The target is the RNA-binding protein KhpA from Thermorudis, possibly a single domain of it.

Target sequence: MSGLIRYLASQLVERPDAIQIRSRRRGRAVIIRLSVAPDQLGKVIGREGRIARAMRTLLSIAAIRYGVHASLTIDDQIEPEQQPATEA

Starting minibinder sequence: HFKLLGGGFSKKNFKFLIKFANLYDKYDDEIKELEEEGDEKNKKRIKKLKKLLKKVQRAVLEFLEGGEDPEEEFEELYEEFEELEEEEEQ

Co-folded model of the target and the binder:
């Protein structure tokens, strides 16, 4: 599931290895969070939100095959890959 | 397990995926509206739309699961949508 979102986002942004994807599973619900750099958010959302909507639809099609309910959240809240110990 | 997507996924195929996702969503909504109306006239259109959406769903899933390059299949499906819209529009 998250691999589909990673593929789609990687085709849209300039730095595919900088995108962050987090997923949580709650029974048959899968919650996927896609975070991109703020300057790339418009590319992932698309004009009038058409790209984001398309990604949600593709995710829904895939979710049917796996018998799960999937949701996609898209934001620009890139979390630094910081370990508290690394900075301390 | 997700198959390698490198050589099989061009910008053109990505654009087809996005386009078909939007068409899928649009006509899925239309099917729901037509079913709510319950008009006998709509049954033929509903059957055509459902068949076409199943073709789109299959093609998308096969592509995402590492199938062959879907370009011809996507182009054929897109032409079916174009013909459908032209037949139903004034």
């Amino acid at each position: 599931m998250s691999g589909l979102i990673r593929y789609l986002a990687s085709q849209l942004v300039e730095r595919p290895d900088a995108i962050q994807i987090r997923s949580r599973r709650r029974g048959r619900a899968v919650i996927i969070r896609l975070s991109v750099a703020p300057d790339q958010l418009g590319k992932v959302i698309g004009r009038e939100g058409r790209i984001a909507r398309a990604m949600r639809t593709l995710l829904s099609i895939a979710a049917i095959r796996y018998g799960v309910h999937a949701s996609l959240t898209i934001d620009d809240q890139i979390e630094p890959e910081q370990q508290p110990a690394t900075e301390a | 397990h997700f198959k390698l997507l490198g050589g099989g996924f061009s910008k053109k195929n990505f654009k087809f995926l996005i386009k078909f996702a939007n068409l899928y969503d649009k006509y899925d909504d239309e099917i729901k509206e037509l079913e709510e109306e319950g008009d006998e006239k709509n049954k033929k259109r509903i059957k055509k739309l459902k068949k076409l959406l199943k073709k789109v769903q299959r093609a998308v899933l096969e592509f995402l699961e590492g199938g062959e390059d879907p370009e011809e299949e996507f182009e054929e499906l897109y032409e079916e949508f174009e013909e459908l819209e032209e037949e139903e529009e004034q």

All structures and outcomes here are computed predictions, and none is an experimental measurement.

The first step mutates E to P at position 65, in the binder's second helix, where the glutamate packs against target R65 and forms a salt bridge with it. Predicted binding is essentially unchanged. Proline makes no lasting contact, which suggests that this salt bridge is dispensable. The starting design remains the incumbent.

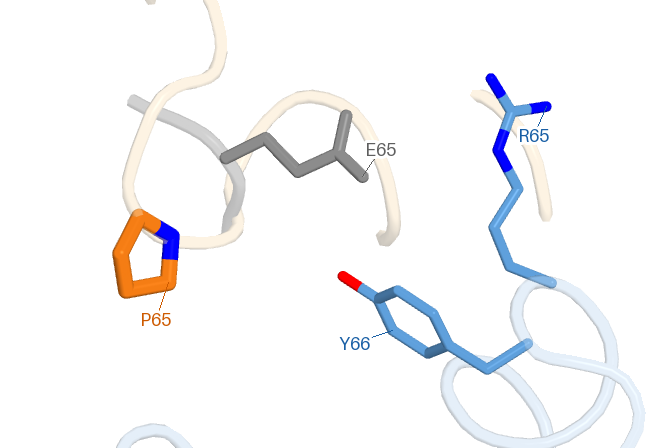
E to P at position 65 near target R65 and Y66, with the old side chain gray, the new one orange and target residues blue. The close-ups each come from a single predicted structure, whose polar contacts are dashed; the text counts only contacts that most of the models share.

Step 2 changes F to V at position 2, a binder loop residue that only grazes target G3 and L4. The mutation is predicted to be harmless but is not kept. Valine has no steady contact, so the ring probably contributes little.

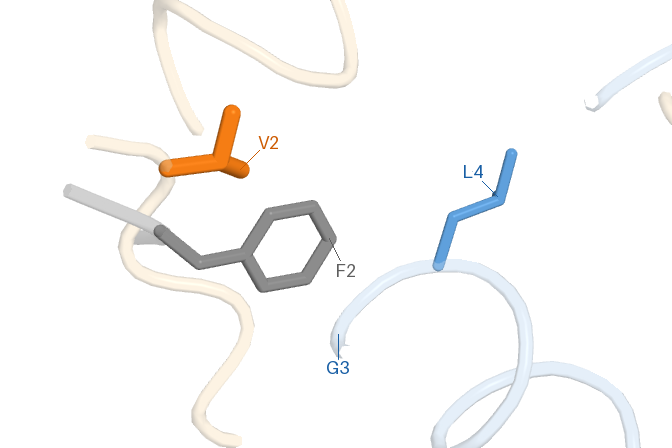
F to V at position 2, with target G3 and L4.

In step 3, F becomes Y at position 14 of the binder's first helix, where the ring rests on target L8, Q11 and L12. The design ranks about level with the incumbent, which stays. Tyrosine packs on target Y7 and Q11, perhaps because its hydroxyl fits poorly among the leucines, and the exchange appears even.

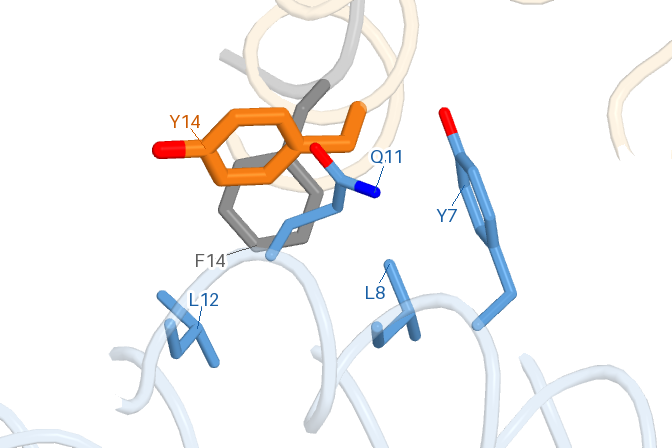
F to Y at position 14, with target Y7, L8, Q11 and L12.

Step 4 tries F to L at position 2, again replacing the ring that brushes target G3 and L4. Predicted binding holds steady, and the incumbent stands. Like valine, leucine finds no stable partner.

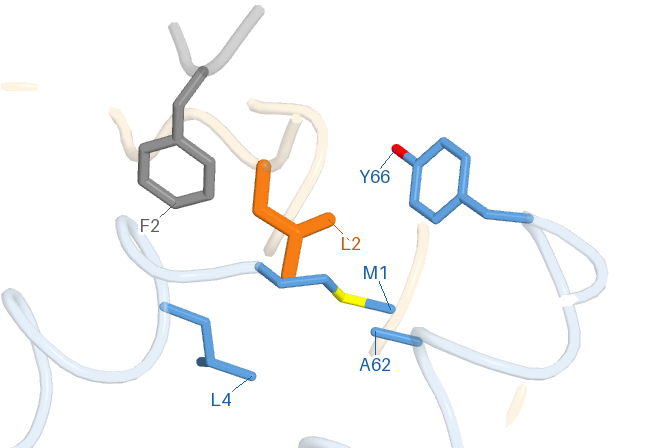
F to L at position 2, with the old binder overlaid on the new pose near target M1, L4, A62 and Y66.

Step 5 mutates Q to R at position 57, a second-helix residue lying against target I61. This is expected neither to help nor to hurt, and it is not adopted. Arginine keeps the contact, plausibly through its aliphatic stem, while binder V60 loses its packing on target L58.

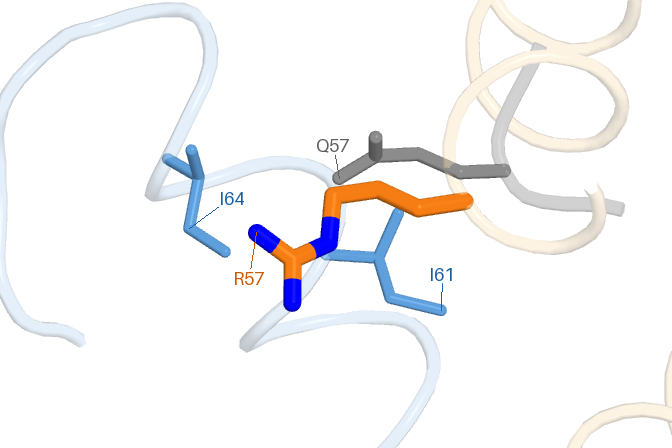
Q to R at position 57, with target I61 and I64.

Step 6 combines D to W at position 29 with L to I at position 64. The aspartate forms a salt bridge with target R53, and the leucine packs on target L4. The pair ranks about the same as the incumbent and is set aside. Isoleucine retains the contact, tryptophan makes no steady one, and binder D25 also loses its bridge to target R53. Binder L4 gains packing on target Y7, so gains and losses may offset each other.

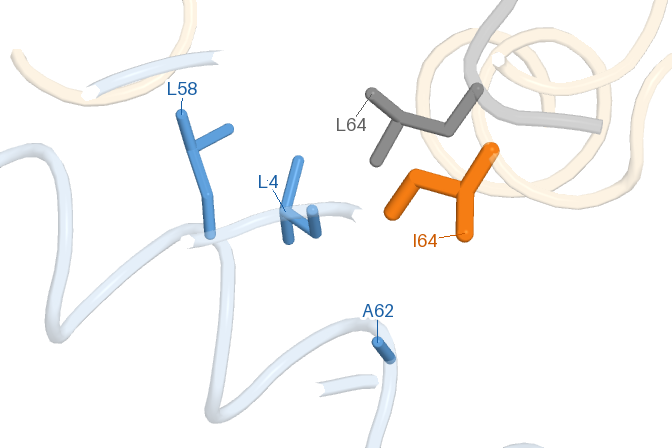
L to I at position 64, with target L4, L58 and A62.

Step 7 makes two first-helix mutations, A to N at position 21 and D to G at position 25. The alanine nestles against target A54, T57 and L58, while the aspartate packs on target R53 and pairs with its charge. This design ranks far worse and is discarded. No reliable binding arrangement emerges. Asparagine may crowd a snug, largely nonpolar site, and glycine removes the charge and may loosen the helix, but their effects cannot be separated.

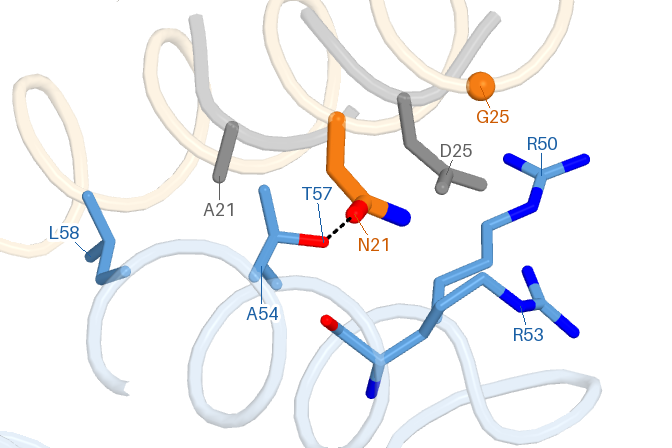
A to N at position 21 and D to G at position 25, with target R50, R53, A54, T57 and L58.

Step 8 changes I to T at position 18, where the binder's first helix meets target A54. The variant is predicted to bind more weakly, so isoleucine stays. Its placement on the target is uncertain, but the smaller, more polar threonine plausibly covers this hydrophobic spot less well.

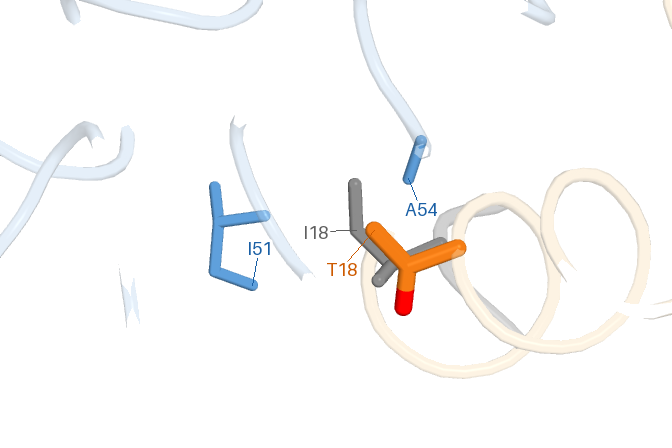
I to T at position 18, with target I51 and A54.

Step 9 substitutes F to M at position 2, at the loop's faint contact with target G3 and L4. Predicted binding is again unchanged, as is the incumbent. Methionine also fails to settle on the target, consistent with a peripheral position.

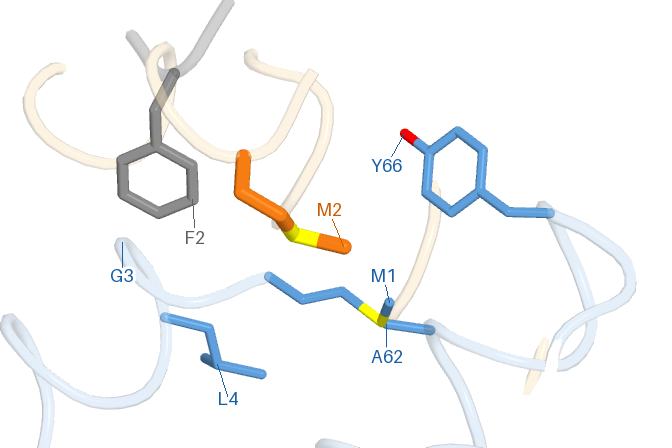
F to M at position 2, with target M1, G3, L4, A62 and Y66.

In step 10, L becomes W at position 61 of the binder, where the second helix packs on target I61 and R65. The mutation is predicted to be helpful, and this design becomes the incumbent. Tryptophan preserves that packing, reaches target I64 and hydrogen-bonds to the backbone of target I61. Its broad ring and NH donor likely suit a nonpolar surface with an accessible carbonyl. Elsewhere, binder F63 gains packing on target Y7, and binder V60 leaves target L58.

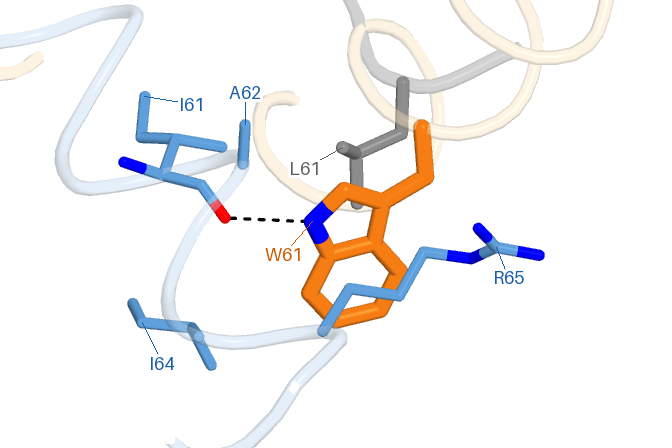
L to W at position 61, with target I61, A62, I64 and R65.

Step 11 tests Q to R at position 57 alongside binder W61, with the glutamine still against target I61. The ranking barely moves, so glutamine is retained. Arginine packs on the same residue, and a new backbone hydrogen bond between binder S10 and target Y7 brings no evident benefit.

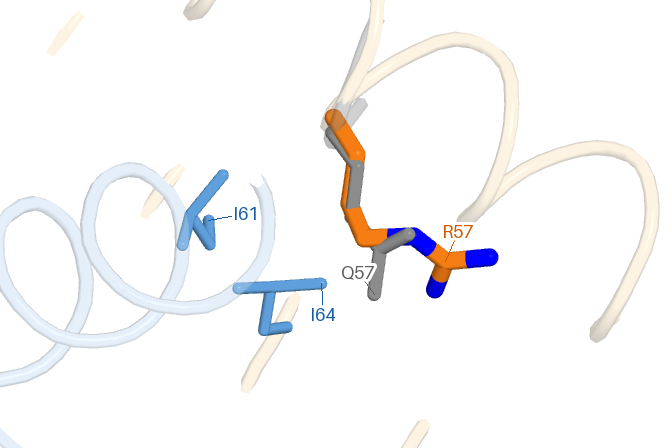
Q to R at position 57, with target I61 and I64.

Step 12 mutates V to A at position 60, a second-helix residue that packs on target I61 in the incumbent. Predicted binding is sharply reduced, and the mutation is dropped. Alanine scarcely reaches target I61, and binder F63 loses target Y7, although binder D25 gains packing on target R53. The missing methyl groups probably leave a gap in the hydrophobic interface.

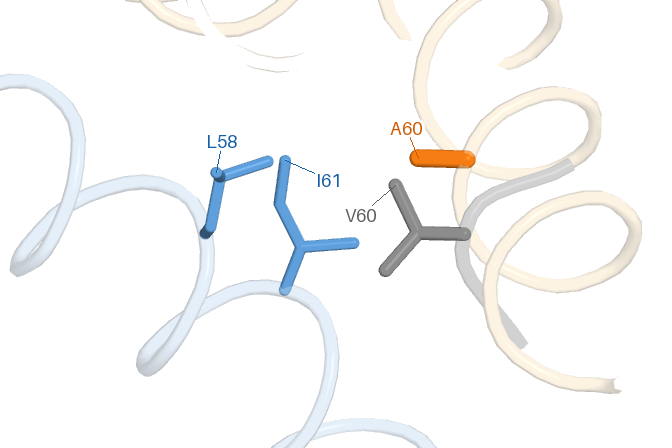
V to A at position 60, with target L58 and I61.

Step 13 pairs K to R at position 11 with N to F at position 22, both in the binder's first helix. The lysine only skims target Q11, and the asparagine lies at the edge of target R50 and A54. Together they are predicted to make the design bind more tightly, and both enter the incumbent. Arginine hydrogen-bonds to the backbone of target Q11, while phenylalanine packs on target R50 and A54. Firming up these marginal contacts likely explains the gain, though neither mutation can be credited alone.

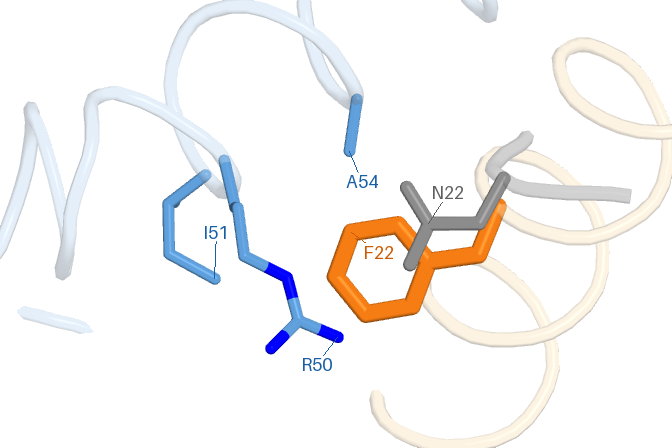
N to F at position 22, with target R50, I51 and A54.

Step 14 changes E to D at position 65, shortening the side chain that pairs with target R65. This is predicted to be harmless, with no gain to carry forward. The salt bridge survives, presumably because arginine is flexible, and binder W61 adds a backbone hydrogen bond to the same target residue.

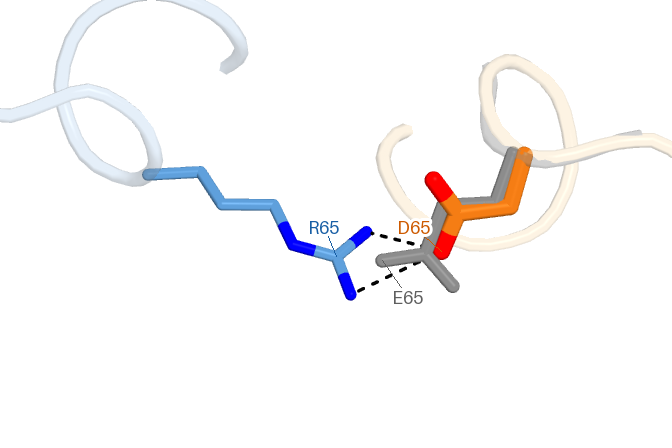
E to D at position 65, with target R65.

In step 15, D becomes N at position 25, replacing the acid that packs and forms a salt bridge with target R53. The mutation is expected to hurt, and the incumbent stands. Asparagine packs on target R53 and T57 and hydrogen-bonds to T57, but the charge pair is gone. Binder F22 and V60 gain target I51 and L58, respectively, while binder F63 and L64 lose target Y7 and A62. Because the bridge also vanishes in step 6 without a net penalty, this repacking may matter as well as the charge.

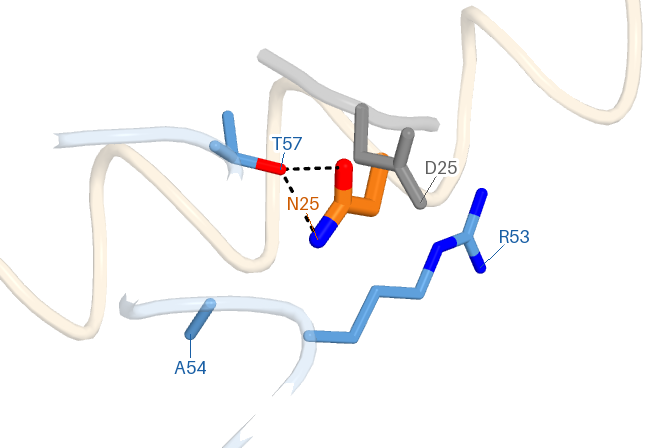
D to N at position 25, with target R53, A54 and T57.

Step 16 combines F to L at position 2 with Q to R at position 57. The phenylalanine now has no steady contact, and the glutamine rests on target I61. Predicted binding is about the same, and neither mutation is kept. Leucine just brushes target G3 and arginine preserves the packing, so little changes at the interface.

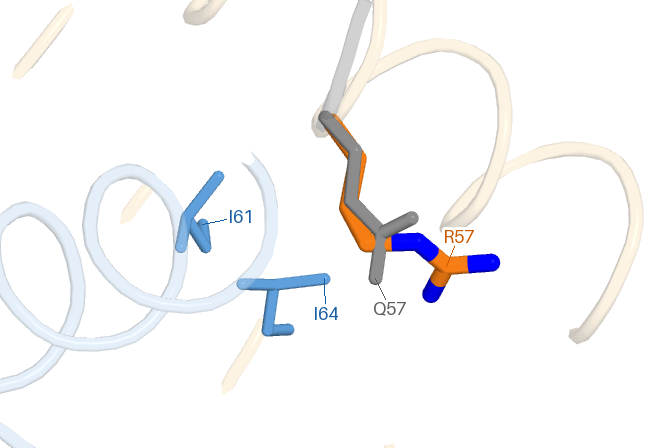
Q to R at position 57, with target I61 and I64.

The best design is the incumbent from step 13, carrying binder R11, F22 and W61. It ranks far better than the start, and its interface is predicted with confidence.

Final sequence: HFKLLGGGFSRKNFKFLIKFAFLYDKYDDEIKELEEEGDEKNKKRIKKLKKLLKKVQRAVWEFLEGGEDPEEEFEELYEEFEELEEEEEQ

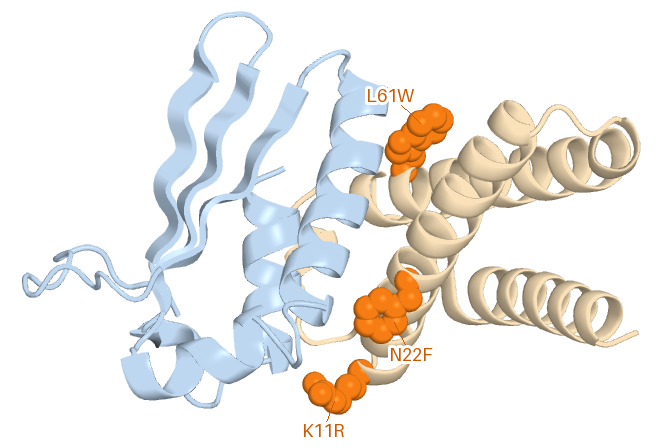
The final complex, with the target pale blue, the binder pale orange and side chains that differ from the start as orange spheres.

The predictions favor close hydrophobic packing against the target's helices. Around target I61, they prefer valine to alanine at binder position 60, and tryptophan at binder position 61 for both packing and a backbone hydrogen bond. Near target A54, they favor isoleucine at binder position 18 and, on evidence from paired mutations only, a small alanine at 21 and an aromatic ring at 22, the latter accompanied by arginine at 11 reaching target Q11. Aspartate at binder position 25 suits target R53. Binder L5, F14, F63 and L64 cover the patch around target L4, Y7, L8 and L12, with tyrosine tolerated at 14. Binder positions 2, 57 and 65 accept the substitutions tried without benefit. The changes to avoid are shrinking binder V60, making binder I18 smaller and polar, neutralizing binder D25, and combining a polar residue at 21 with glycine at 25.